# Reshaping a nanobody against DNA topoisomerase IV

Let's begin with the surface our nanobody covers: a patch of strands and adjoining loops on DNA topoisomerase IV from Bacteroidota, where hydrophobic side chains lie among polar and charged ones.

Here is the target, possibly a single domain of the protein: MKKLLILPLLLLLASCYNQERNCKDFKTGKFTFTQVIDSVQKTSTFERSENLQIETFEGKTDTASVRWVNDCECVLQKLNPKNMQEKKSISMRIVTTKKNTYTFEYSYVGEAKKEKGTVTKID

And here is the starting nanobody: EVQLVESGGGLVQPGGSLTLSCAASGFIVSTRIMAWYRQAPGKKRELVAFITEEGDTDYMDSVKGRFTISRDNAKNSVYLQMNSLRAEDTAVYYCAAYDSRKSGWSWGQGTLVTVSS

Modelled complex:
């Protein structure tokens, strides 16, 4: 009788317990991010250090300062903003981690639209 | 060919000062992100300070207010002024230049800084 009610609860607890993120493994390193734009796969490479992120896409670099507010969330600030929108900070949150990959959400601070993606660590 | 040659490392007492130099050849230092990294025994190499092409600088938290990165375009060189040195600053210090074509850093040979009484 009570065994059926306990089993669903145990599965819930096990699922929640197994959702631990290993965000520290992704604070630094070299990474790739691939997305599909207009049915074309596009890949960028970025390197993250403790307080600097350098992204390279099609031979061009873009730089941002990085400030971690906890193990899984950071604020990015573009160092060479071209306009007022690029002067806005980006909030980035690691949502899940698995081996050498993580999923993330980001948004410009003060804007409701969030973007999602998956990143692979290559070193 | 890109070359980076560090100098100025040595033995210094806690609270002391040291200036590291990085002489670059094969490129103009103002055309790349330049950085100092350090690696202590048994630790990962970590970013200490950087200077962008535009001259923007930043530092790791533990050295902020003690270390200053600077650039001398006439000498094609980058410097790290290290003040108020601590035992924790003991490491091999590396000059690095970012190369967008290979999406990575070019490294110098390193210069050893030892902070010990």

Numbering runs sequentially along each chain, with no antibody scheme. All structures and binding effects here are computed, and experiments would have to confirm them.

At the outset, binder I33, Y98 and W105 gather around target I54, while binder L47 and F50 rest against target L52. Each round makes one or more swaps in the parent, meaning the best nanobody so far.

## 1. Y98I and S103F

We start in CDR3, where Y98 leans on target I54 and S103 makes a backbone hydrogen bond to target K30. With both swaps, the modelled interface deteriorates sharply, so we keep the parent. The variant has no reliable placement. Losing a ring at 98 or adding bulk at 103 could be responsible.

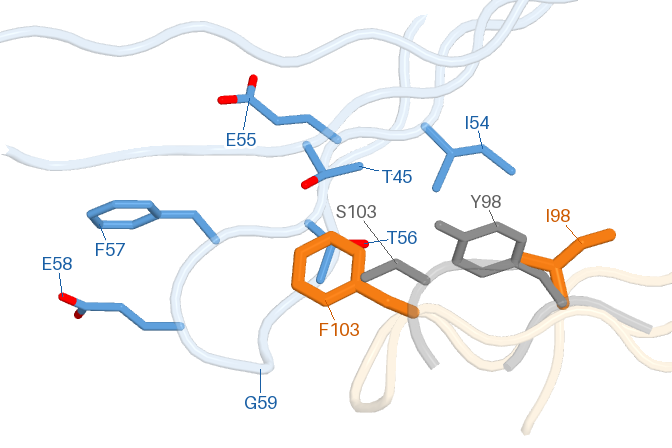
Y98I and S103F laid onto the parent's pose near target I54 and T56, with old side chains gray, new ones orange and target residues blue. Each close-up shows one of several predicted models, with close polar atoms joined by dashes; some don't hold up in repeat predictions, and the text doesn't count them.

## 2. E54D and R101A

In CDR2, E54 touches and hydrogen-bonds to target N80, while R101 in CDR3 has no regular partner. Predicted binding hardly changes, and the parent stays. Neither new residue holds a contact. The shorter aspartate apparently falls short of N80, which suggests that bond is dispensable.

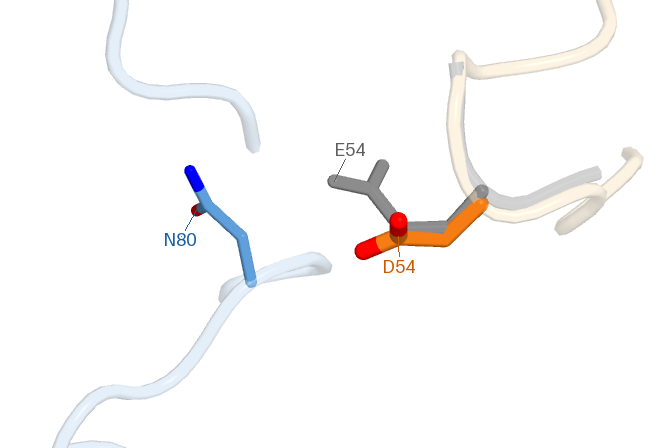
E54D beside target N80.

## 3. Y59F and S103N

Y59 in CDR2 and S103 in CDR3 make backbone hydrogen bonds to target N51 and K30, respectively. The modelled interface holds level, and neither swap is kept. Both bonds survive, as we might expect when the backbone does the work.

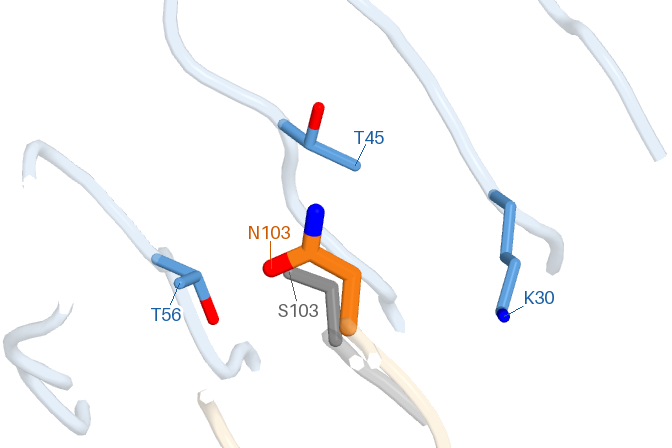
S103N near target K30, T45 and T56.

## 4. Y98F

Now we remove only the hydroxyl from Y98, whose side chain lies against target I54. The variant is predicted to bind about as tightly as the parent, which we retain. Phenylalanine still meets I54, so the ring seems to matter more than its hydroxyl.

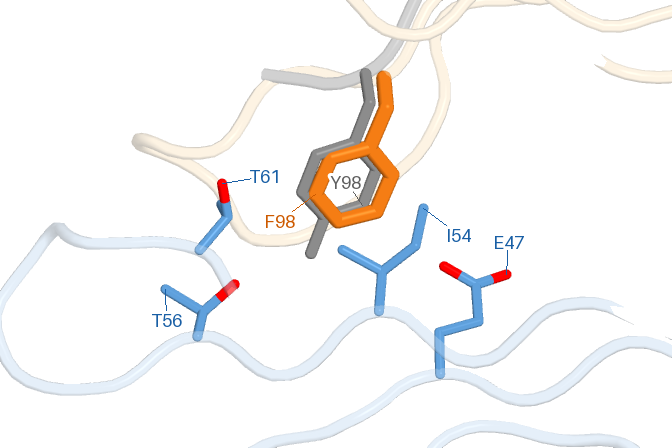
Y98F among target E47, I54, T56 and T61.

## 5. I33N and K102R

I33 in CDR1 nestles against target I54 and T63, while K102 in CDR3 just grazes target K30. This pair is predicted to impair binding severely and is dropped. No dependable pose emerges. I suspect the polar amide beside a hydrophobic target residue, although this round cannot separate the swaps.

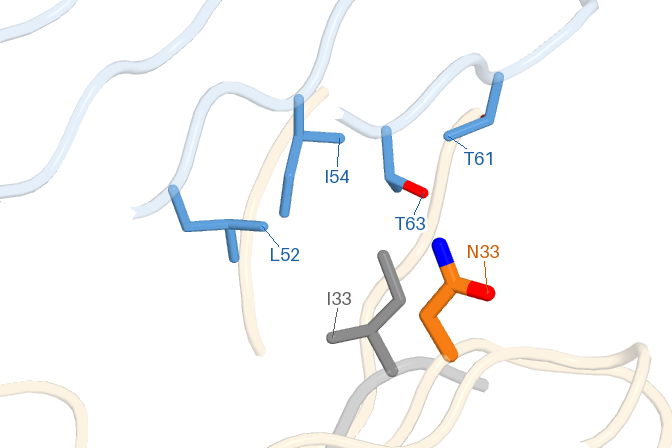
I33N facing target L52, I54 and T63.

## 6. I33T

Threonine keeps the branching of I33, which touches target I54 and T63, but is smaller and carries a hydroxyl. The variant is predicted to bind more weakly, so isoleucine stays. Its placement is uncertain, but this isolated swap suggests that position 33 needs hydrophobic bulk.

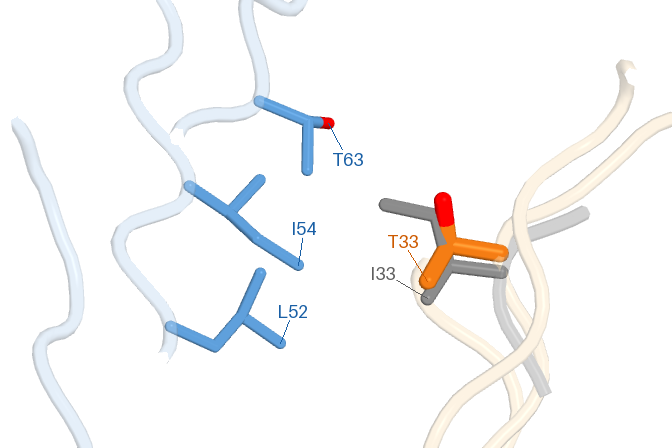
I33T with target L52, I54 and T63.

## 7. Y98W

Back at Y98, resting on target I54, we try a larger ring system. The modelled interface improves, and this becomes the parent. Tryptophan keeps the I54 contact and also lies against target E47. Its broader face probably covers more of the strand surface than tyrosine or phenylalanine can.

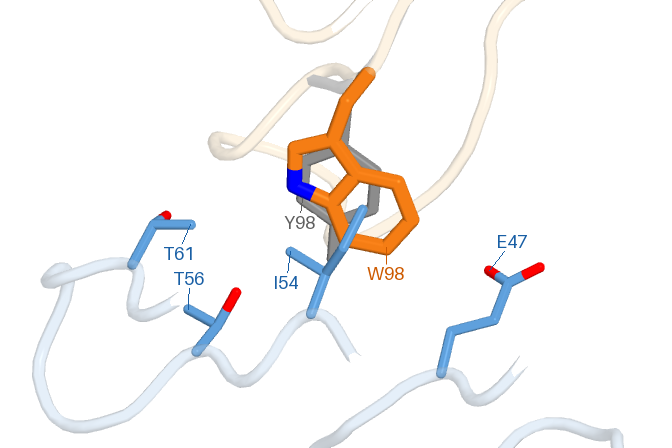
Y98W among target E47, I54, T56 and T61.

## 8. I33S and D58N

Here I33, against target I54 and T63, becomes serine, and D58 in CDR2, which brushes target N51, loses its charge. The variant is predicted to bind far more weakly and is set aside. It cannot be placed with confidence. Serine plausibly leaves a hydrophobic surface uncovered, though either swap may contribute.

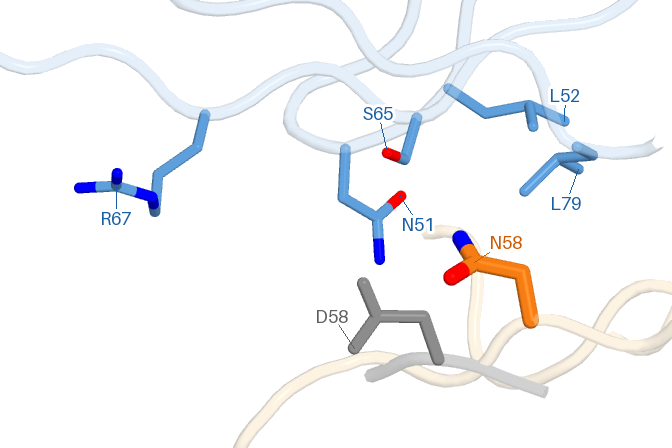
D58N near target N51, S65 and R67.

## 9. D58N

What happens with D58N alone, given the aspartate's faint contact with target N51? It is predicted to impair binding, so the parent stands. Asparagine skims target N51 and S65, which does little to explain the loss. The negative charge may be useful at longer range.

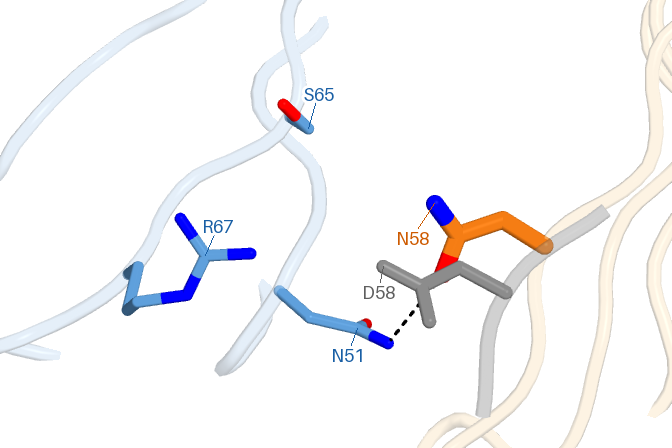
The lone D58N swap beside target N51, S65 and R67.

## 10. D56N and S103A

D56 in CDR2 only just reaches target L79, and in this parent S103 hydrogen-bonds to target T56. Together the swaps are predicted to improve binding, and both go forward. N56 hydrogen-bonds to the backbone of target L79, while A103 sits against target T56 and makes a backbone hydrogen bond to target K30. An amide can donate a hydrogen bond where aspartate cannot, and a methyl group may fit neatly against threonine, but we cannot divide the credit.

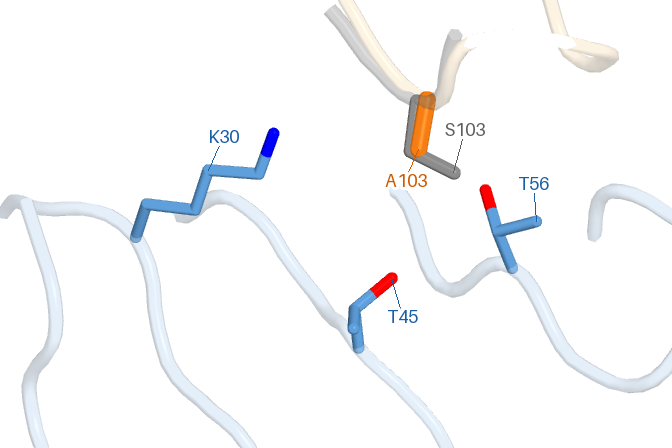
S103A near target K30, T45 and T56.

## 11. T57I and W105R

T57 in CDR2 has no lasting contact, whereas W105 in CDR3 hydrogen-bonds to target E47 and covers target I54. The modelled interface deteriorates badly, leaving the parent in place. There is no trustworthy pose to inspect. Arginine could in principle pair with E47, but it probably cannot replace the ring over I54.

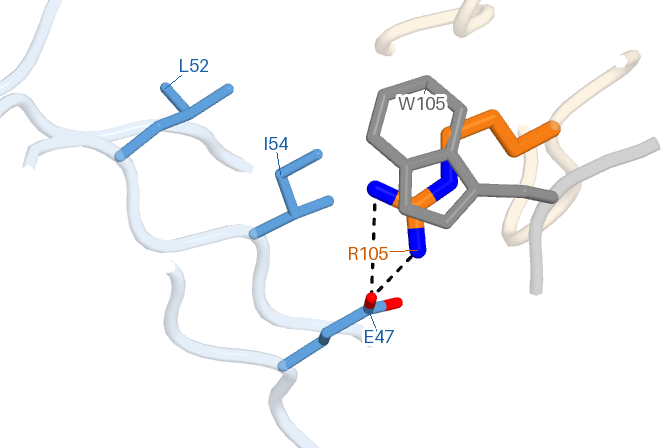
W105R beside target E47, L52 and I54.

## 12. I33V and D58N

We trim a carbon from I33, which meets target I54 and T63, and again neutralize D58 at the fringe of target N51. This variant is predicted to bind more weakly and goes no further. V33 keeps I54 but loses T63, and N58 hydrogen-bonds to N51. Elsewhere, binder W98 and S100 gain hydrogen bonds to target T56 and the G59 backbone, respectively, so extra bonds need not mean a better design. Since D58N alone is unfavorable, valine's share is unclear.

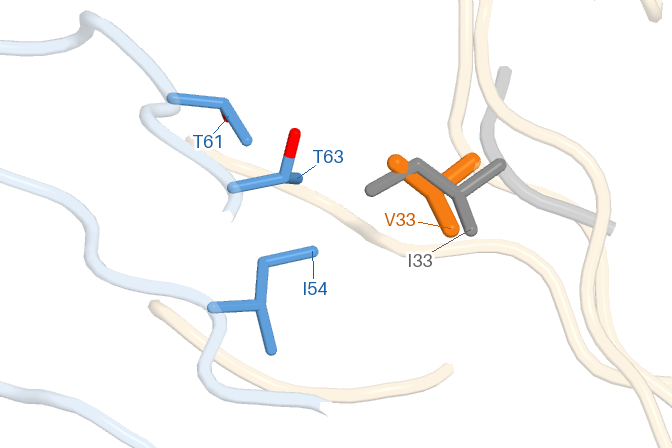
I33V facing target I54, T61 and T63.

## 13. W98H and W105R

Both of these CDR3 tryptophans contact target E47 and I54. Replacing them is predicted to impair binding greatly, so both stay. The variant finds no convincing position, likely because histidine and arginine offer much less hydrophobic surface.

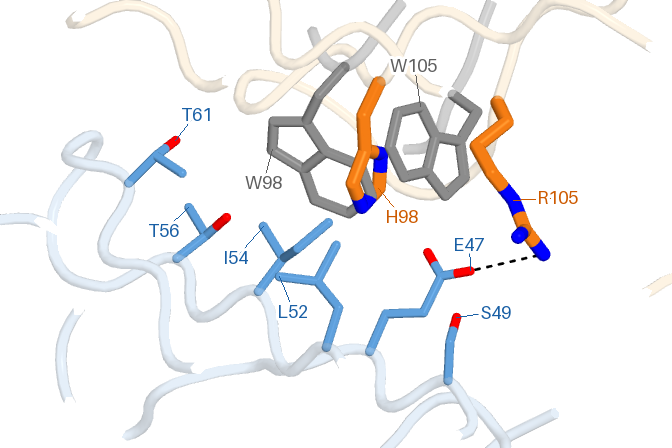
W98H and W105R around target E47, L52 and I54.

## 14. I33Q and F50Q

Glutamine now replaces both I33, against target I54 and T63, and F50 in CDR2, against target L52 and L79. The modelled interface deteriorates steeply, and we discard the pair. The pose is unresolved, but polar amides are presumably poor partners for these largely hydrophobic residues.

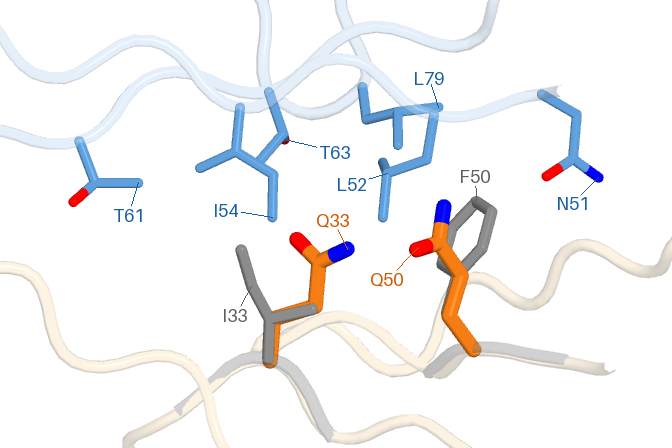
I33Q and F50Q laid onto the parent's pose near target L52, I54, T63 and L79.

## 15. T52I and W98L

T52 in CDR2 lightly touches target L79, and W98 spans target E47 and I54. With these swaps the nanobody is predicted to bind much more weakly, so the parent holds. No reliable contacts can be read. As in round 1, a large loss accompanies an aliphatic residue at 98, hinting that a flat ring matters, although both rounds include another swap.

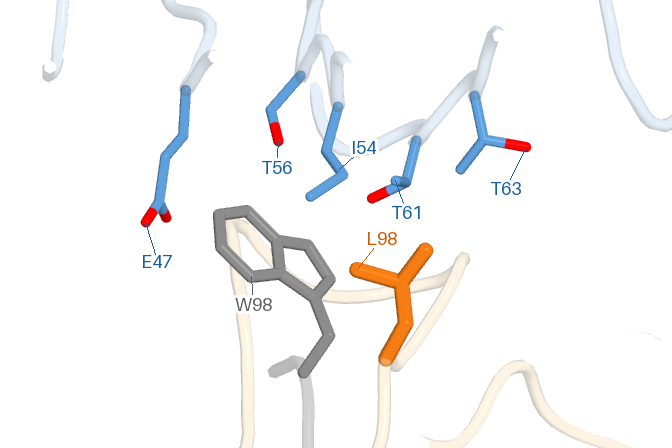
W98L among target E47, I54, T56 and T61.

## 16. I33L and A103Y

I33 touches target I54 and T63, while A103 rests on target T56 and bonds through the backbone to target K30. The modelled interface deteriorates markedly, and neither swap is kept. L33 retains only I54, and Y103 meets target T56 and G59 but loses the K30 bond. Binder T52 settles onto target L79, while binder E54 loses its bond to target N80. Altered branching at 33 or bulk at 103 may shift the whole fit.

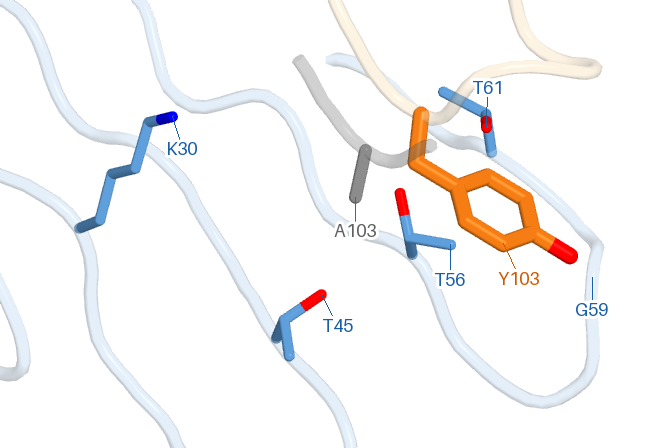
A103Y near target K30, T56 and G59.

## 17. T57I and S100T

T57 still lacks a steady partner, and S100 in CDR3 merely grazes target T56 and T61. This variant is predicted to bind more tightly and becomes the parent. T100 lies against target G59 and K60 and hydrogen-bonds to target T61, and binder N56 now presses on target L79. Threonine's added methyl plausibly fills space while its hydroxyl remains available for bonding. I57 makes no stable contact, though an indirect contribution is possible.

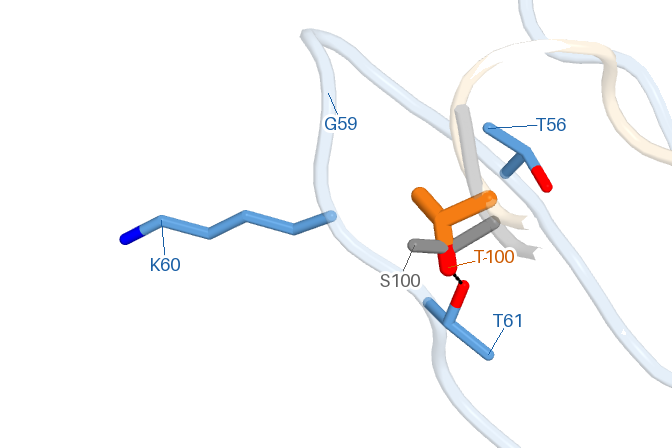
S100T beside target T56, G59, K60 and T61.

## 18. T52I and T100I

T52 brushes target T63 and L79, while T100 touches target G59 and K60 and bonds to target T61. Isoleucine at both positions is predicted to impair binding, so we keep the parent. I52 rests on L79, and I100 keeps its neighbors but loses the hydrogen bond. Binder E54 also leaves target N80, and binder N56 no longer presses on L79. The missing hydroxyl or crowding in CDR2 could explain the loss.

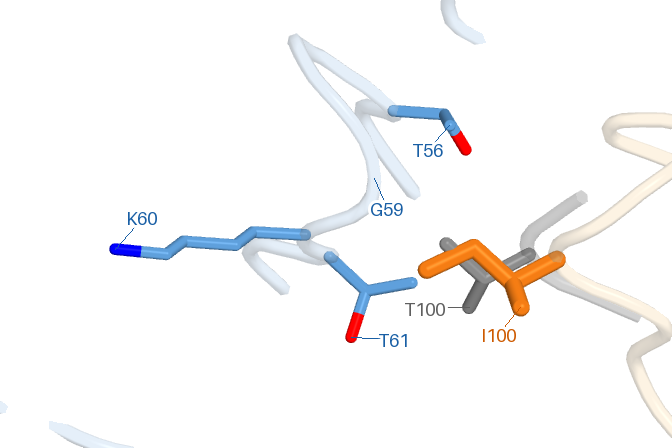
T100I beside target G59, K60 and T61.

## What this target wants

The best design comes from round 17 and carries D56N, T57I, Y98W, S100T and S103A. It is predicted to bind far more tightly than the starting nanobody, with a confidently modelled interface.

Here is its sequence: EVQLVESGGGLVQPGGSLTLSCAASGFIVSTRIMAWYRQAPGKKRELVAFITEEGNIDYMDSVKGRFTISRDNAKNSVYLQMNSLRAEDTAVYYCAAWDTRKAGWSWGQGTLVTVSS

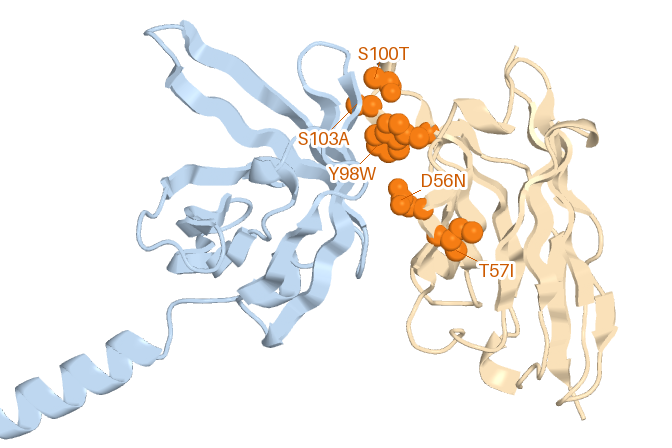
The final complex, with the target pale blue, the binder pale orange and the side chains changed from the start as orange spheres.

The predictions favor a hydrophobic center around target I54, built from isoleucine at binder position 33 and tryptophans at 98 and 105, both of which also reach target E47. Alongside, binder L47 and F50 cover target L52. Single swaps support the choices at 33 and 98, while the evidence at 50 and 105 comes from pairs, and 47 is untested.

Around that center, they favor compact binder side chains: threonine at 100 to bond with target T61, alanine at 103 against target T56, and asparagine at 56 beside target L79. Each arrives with a second swap, so its own worth remains an inference.

The changes to avoid, on these predictions, are making binder position 33 polar, replacing the large hydrophobic rings with polar or aliphatic side chains, and swapping D58 for asparagine. Bulky rings at 103 also look risky, since both variants carrying one fare poorly.